# Shaping a nanobody against a Cytophagales RNA-binding protein

The target was a zinc-ribbon-containing RNA-binding protein from Cytophagales, or possibly one domain of it. The site lay on its helices, where methionine, leucine and isoleucine side chains sit among charged and polar ones.

Target sequence: MKKYQDFNPRKKEITPLKEAFEELLQAYKLKDRFNERKIVSAWGEMMGNSIASRTSSIYAKDKKLFVKLSSGPIKKELMMNKSRIIHIIEEKFGKGAIEDITFL

Starting nanobody: QVQLQESGGGLVQPGGSLRLSCAASGFTFSKYKMYWVRQAPEKGLEWVSTIKYDGNTTYYKDSVKGRFTVSRDNAKNTLYLQMNSLKPEDAAQYYCAKPDYPRKDLYNPPLSRGQGTQVTVSS

Folding the sequences together gives this model.
């Protein structure tokens, strides 16, 4: 039971519902960044040594994976198989963990 | 010893349909996710479809999505691929494949596969 007696029609504080919603959104954003770092760290295991040794840079941002490859033939192959790569990532890290891959 | 035997290939006109079957033995079929892969002349092995252990989760290469349907019958140790609206680009030797590492999600997993069945699409 609330112990209240206060009239505050001019209160500018964020309501408890809005504050809880913002805290939930921030928690999801932090979880997304943590998952993105896990995905980058797992790239070599998922793709194998041949592809990993030819990956010159990789990072994730806003659920997008950016991969630079030092081999044109491997880059072309992976560009044609984006959906399979995304499927592998989703099986390991959950649906929606990465939404797209850009090969640089 | 793992044995996989594909069947159901043949010659079909563009727009036609084929149903491939794969009889599996020598392992506990119901504990493994299974793949369909294909190989066209002068091309490497190409992933086509994945189906998980219970048949409820399936994945497809973008170019076959909506036209191909993978299914399995765990009681009969059989994997199926229904191919509709076939195109000349689908012509290939088709293999059913069992991964060696059922718990690892890999881009190029070690696979056991059968001898394959030929699909030819021509007018």

All structures and binding outcomes here were computed, not measured. Residues are numbered sequentially along each chain, without an antibody scheme. Every substitution was made in the nanobody, starting from the best design so far, called the parent sequence.

## The CDR2 and CDR3 contacts

The first design, Tyr59→Lys, replaced a CDR2 ring that rested against target His87 and Glu91. Upon this substitution, the complex was predicted to form far less readily. No reliable binding pose emerged, but a flexible lysine may be a poor stand-in for a flat ring.

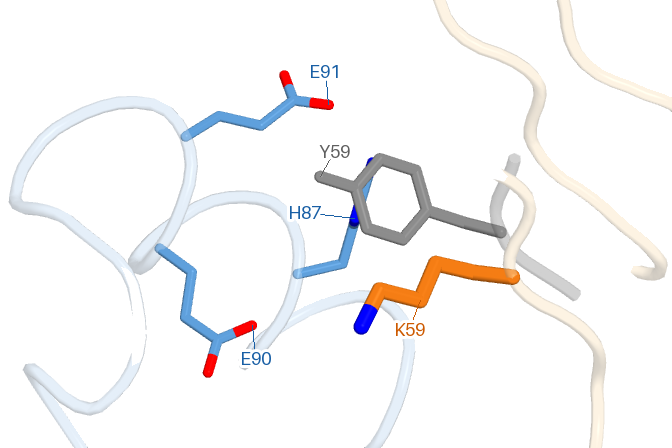
Tyr59→Lys beside target His87, Glu90 and Glu91, with the old side chain gray, the new one orange and target residues blue. These views use one predicted model apiece and draw its polar contacts as dashes; some don't hold up in repeat predictions, and the text doesn't count them.

Asp105→Trp/Tyr107→Phe altered CDR3. Asp105 lay against the target's like-charged Glu91. Tyr107 nestled among target Met47, Ile51, Leu78, Asn81, Arg84, Ile85 and Ile88, hydrogen bonding to Glu77 through its hydroxyl and to Met46 and Arg84 through its backbone. When both changes were made, predicted binding went down sharply. The pose was uncertain, and either the lost hydroxyl or the bulky tryptophan could have been responsible.

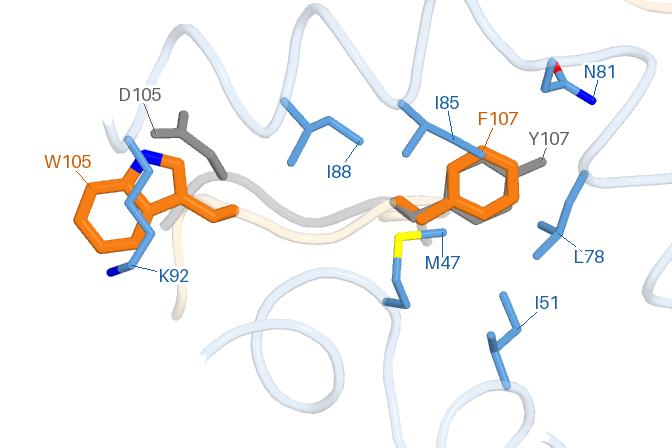
Asp105→Trp/Tyr107→Phe among target residues including Met47, Leu78, Ile88 and Lys92.

Tyr107→Met changed only that closely surrounded tyrosine. With it, the design ranked far below the parent sequence in predicted binding. It could not be placed confidently; methionine is hydrophobic, but lacks both the ring and the hydroxyl that reached target Glu77.

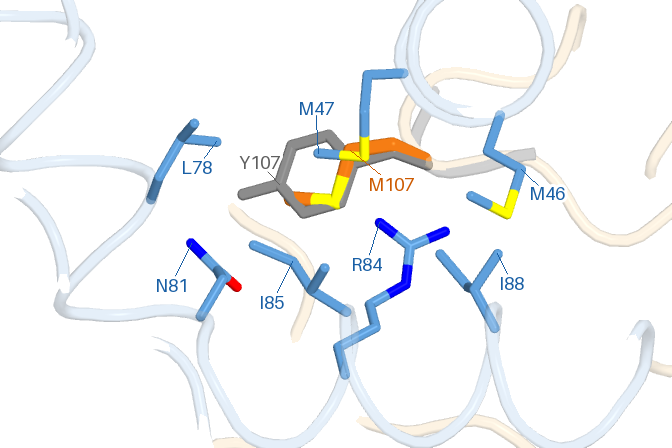
Tyr107→Met near target Met46, Met47, Leu78 and Arg84.

Next door, Leu106→Gly replaced a residue that touched target Met46 and made a backbone hydrogen bond to target Arg84. The substitution was predicted to be highly detrimental to binding. No clear pose remained, perhaps because glycine removes a hydrophobic contact and loosens the loop.

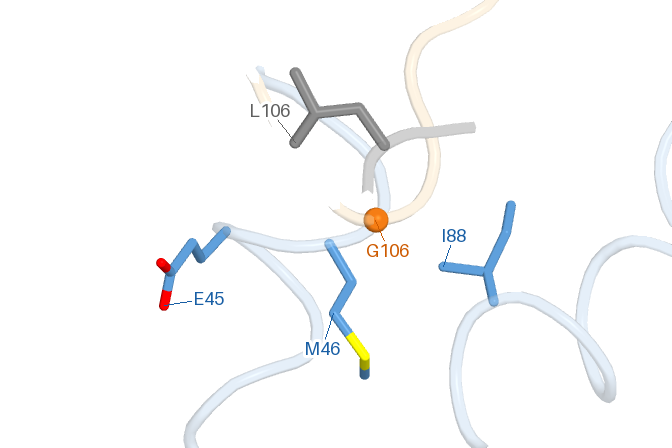
Leu106→Gly beside target Glu45, Met46 and Ile88.

Asp105→Tyr/Leu106→Gly changed the neighbors of target Glu91 and Met46 together. With the pair in place, modelled binding fell steeply. The pose was unresolved, and since glycine alone had been so costly, this said little about the tyrosine.

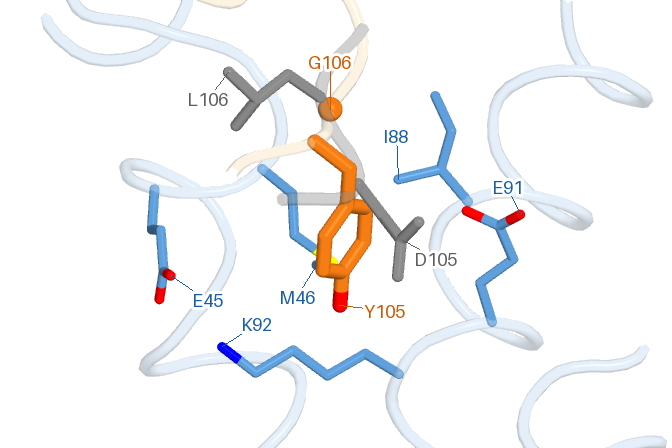
Asp105→Tyr/Leu106→Gly near target Met46, Ile88, Glu91 and Lys92.

Leu106→Tyr/Tyr107→Trp enlarged both the residue on target Met46 and the one in the adjoining hydrophobic patch. Carrying these, the nanobody was expected to be a weaker binder than the parent sequence. The larger rings may have crowded the site, though there was no dependable structure to confirm it.

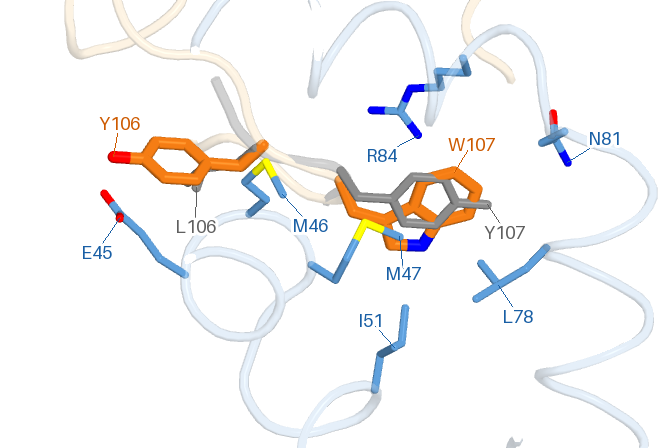
Leu106→Tyr/Tyr107→Trp near target Met46, Met47, Leu78 and Arg84.

Leu106→Glu put a charge where leucine had met target Met46. Upon this change, the modelled complex formed less readily. Its geometry was uncertain, but a carboxylate plausibly suits neither that methionine nor the target's nearby Glu45.

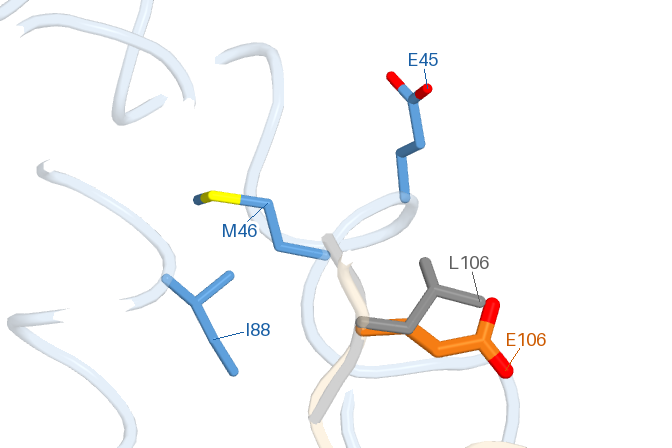
Leu106→Glu beside target Glu45, Met46 and Ile88.

Back in CDR2, Tyr59→His offered a smaller ring to target His87 and Glu91. When it was made, predicted binding went down. His59 still touched target His87 and now hydrogen bonded to it, while the binder's Tyr107 gained a hydrogen bond to target Asn81. The contact with target Glu91 disappeared, however, suggesting that tyrosine's broader coverage was worth more than the new bonds.

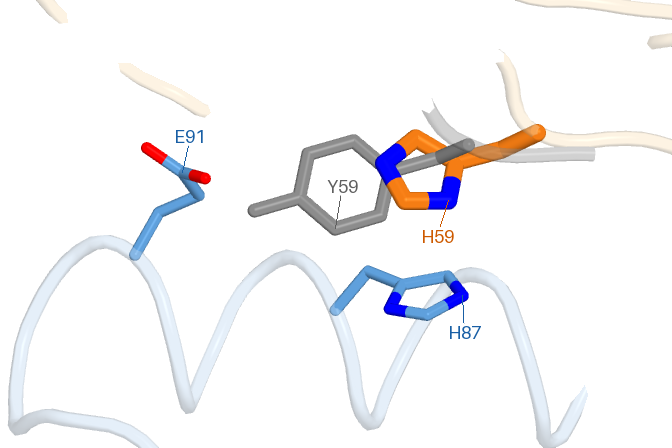
Tyr59→His beside target His87 and Glu91.

## CDR3 around the target's methionines

Tyr107→Gln exchanged the ring lying against target Met47 and its hydrophobic neighbors for an amide. With it, the design ranked far below the parent sequence in computed binding. No trustworthy pose was found; glutamine can hydrogen bond, but probably cannot replace the ring's nonpolar surface.

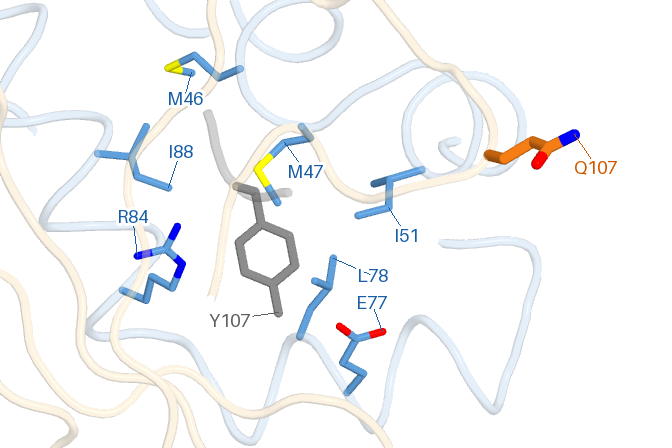
Tyr107→Gln laid onto the parent's pose, near target Met47, Ile51, Glu77 and Leu78.

Leu106→Val shortened the side chain touching target Met46 while keeping it hydrophobic. This was predicted to be detrimental to binding. The contacts could not be established, but the result hinted that leucine's reach and shape mattered as well as its greasiness.

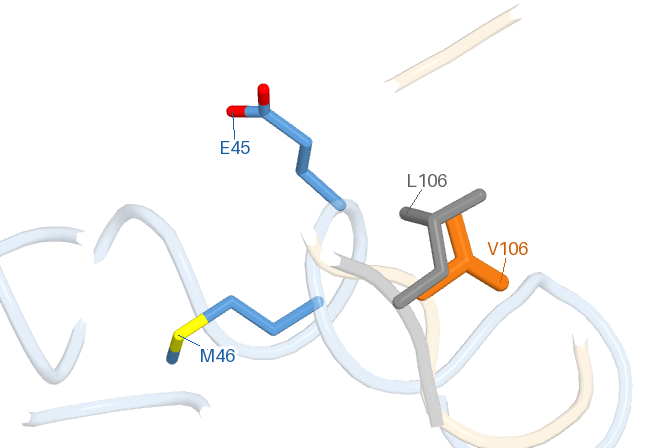
Leu106→Val beside target Glu45 and Met46.

Leu106→Gly/Tyr107→Phe removed the side chain on target Met46 and the hydroxyl bonded to target Glu77. With both in place, predicted binding fell heavily. No convincing pose appeared, and glycine alone could account for the loss, leaving the hydroxyl's value unsettled. The starting nanobody remained the parent sequence.

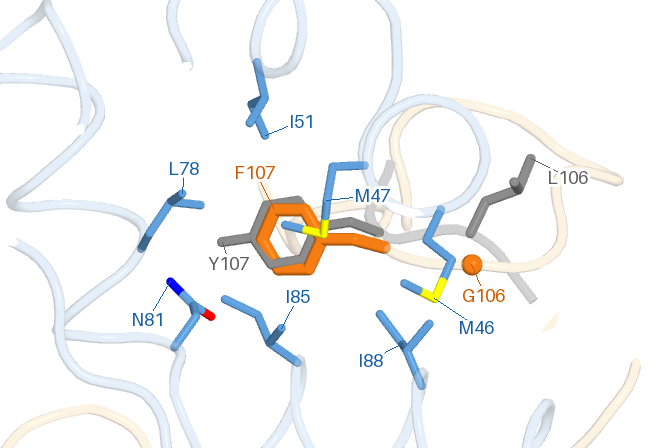
Leu106→Gly/Tyr107→Phe near target Met46, Met47, Leu78 and Ile88.

## The surface around target Glu91

Asp105→Tyr, this time alone, replaced the acid pressed against target Glu91. Carrying it, the nanobody was predicted to be a stronger binder, and it became the parent sequence. Tyr105 lay against target Glu91 and Lys92, probably relieving charge repulsion while adding contact surface.

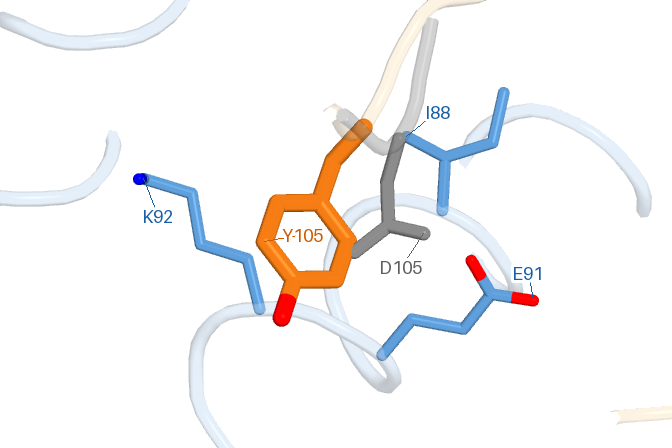
Asp105→Tyr beside target Ile88, Glu91 and Lys92.

Tyr105→Gln swapped that ring on target Glu91 and Lys92 for a neutral, polar side chain. Upon this substitution, the complex was computed to form far less readily. It had no reliable pose. Because glutamine also lacks aspartate's charge, neutrality alone seemed insufficient here.

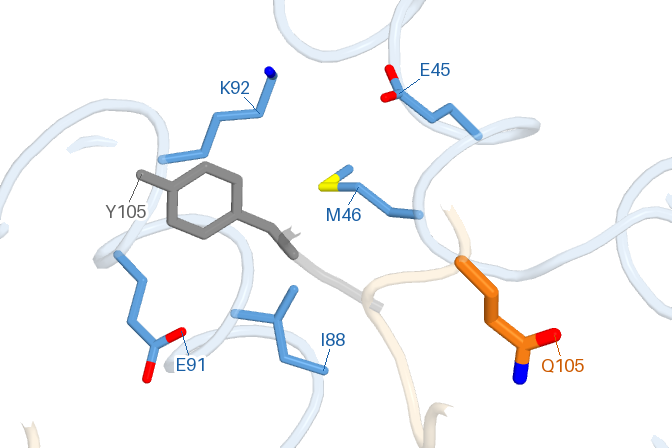
Tyr105→Gln laid onto the parent's pose, near target Met46, Ile88, Glu91 and Lys92.

Lys52→Leu/Tyr105→Val changed a CDR2 lysine that only grazed target Glu91, along with the ring on Glu91 and Lys92. When both were made, predicted binding went up greatly, and this design became the parent sequence. Leu52 settled against target Glu91, while Val105 kept tyrosine's partners and also reached target Ile88. Compact hydrophobic groups may fit well against that isoleucine and the carbon stems of the charged residues, but neither substitution was tested alone.

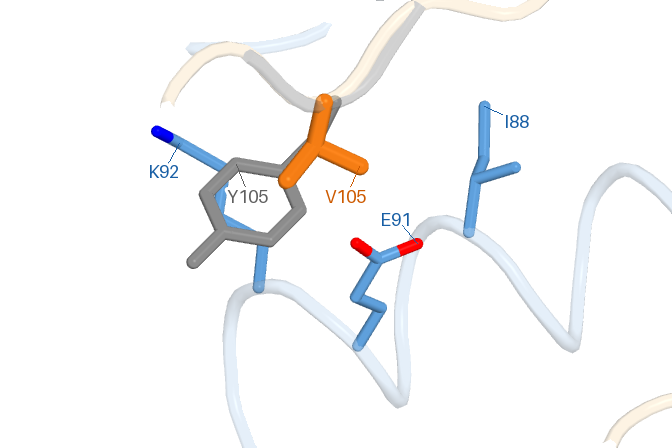
Tyr105→Val beside target Ile88, Glu91 and Lys92.

## From the hydrophobic patch across to CDR1

Tyr107→Leu replaced the ring that spanned the target's hydrophobic patch and bonded to its Glu77. With it, the design ranked below the new parent sequence in predicted binding. Leu107 kept the backbone hydrogen bonds and touched target Met47, Arg84 and Ile88, but lost Ile51, Leu78, Asn81, Ile85 and the bond to Glu77. It apparently held the loop in place without filling the site.

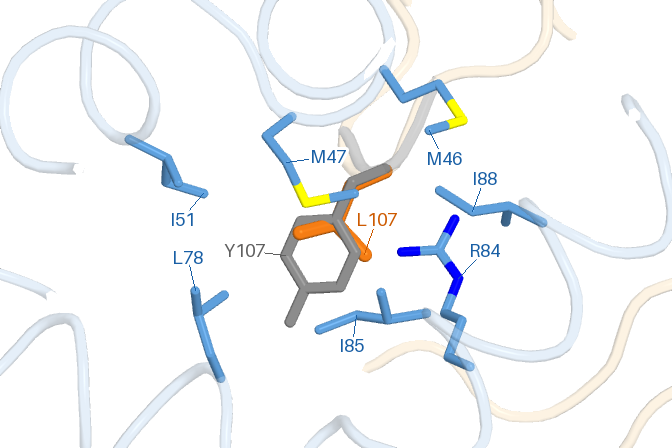
Tyr107→Leu near target Met47, Ile51, Leu78, Arg84 and Ile88.

Leu106→Phe/Pro109→His changed the leucine on target Met46 and a CDR3 proline that just brushed target Arg84. Applied together, they were predicted to be severely detrimental to binding. With the pose uncertain, extra bulk and the loss of proline's rigidity both remained possible causes.

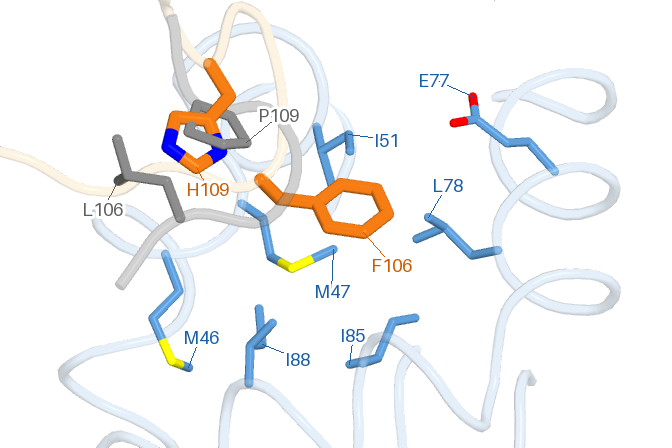
Leu106→Phe/Pro109→His laid onto the parent's pose, with target residues including Met46, Met47 and Ile88.

Lys33→Asn/Leu52→Lys replaced a CDR1 lysine that formed a salt bridge with target Glu91, and the leucine resting on the same glutamate. With these in place, modelled binding fell a long way. Asn33 made no lasting contact, and the binder's Val105 lost touch with target Lys92. Yet Lys52 took up a salt bridge to Glu91, and the binder's Tyr59 and Tyr107 gained hydrogen bonds to target Glu91 and Asn81, respectively. The contacts alone did not explain so large a drop, though the salt bridge may have been better placed at position 33.

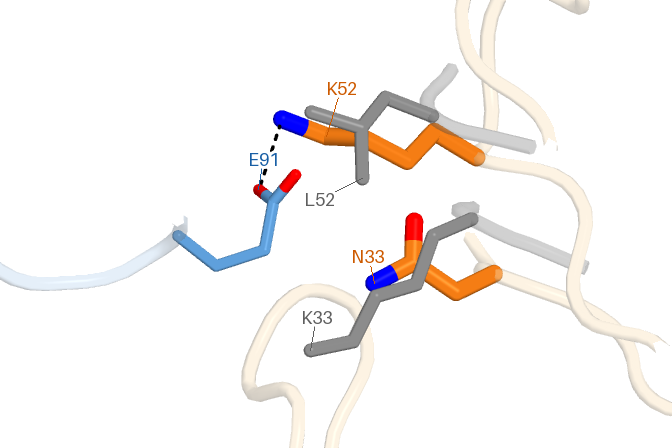
Lys33→Asn/Leu52→Lys beside target Glu91.

## What the target wants from a binder

The best design carried Lys52→Leu/Asp105→Val relative to the starting nanobody and was predicted to bind far better, with a confidently modelled interface.

Final sequence: QVQLQESGGGLVQPGGSLRLSCAASGFTFSKYKMYWVRQAPEKGLEWVSTILYDGNTTYYKDSVKGRFTVSRDNAKNTLYLQMNSLKPEDAAQYYCAKPDYPRKVLYNPPLSRGQGTQVTVSS

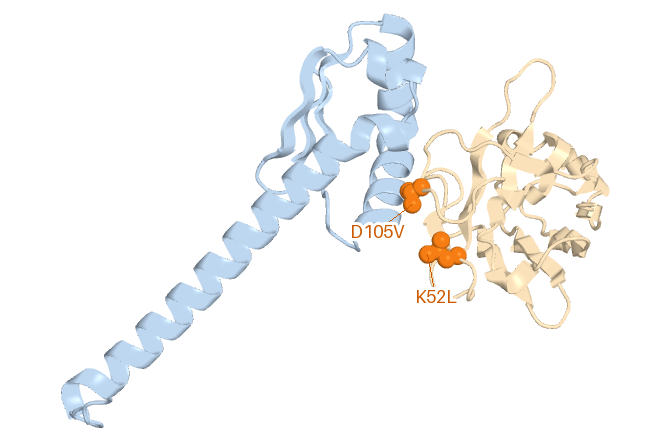
The final complex, with the target pale blue, the binder pale orange and side chains that differ from the start as orange spheres.

The predictions favored tyrosine at binder position 107, with its ring in the target's hydrophobic patch, its hydroxyl on Glu77 and its backbone bonded to Met46 and Arg84. Beside it, they favored leucine at 106 to cover target Met46.

Around target Glu91, they preferred a salt bridge from Lys33 surrounded by close contacts from Leu52, Tyr59 and Val105. A hydrophobic side chain suited position 105, and tyrosine at 59 also covered target His87. The framework's Trp47 and Asp62 met target Arg84 and Ser83, respectively, but were never varied.

The predictions argued against aspartate or glutamine at 105, a shortened or acidic side chain at 106, lysine or histidine at 59, and giving up the ring at 107. Designs with larger rings at 106 also fared worse, though always alongside another substitution. Extra hydrogen bonds did not improve predicted binding when they came at the expense of existing packing.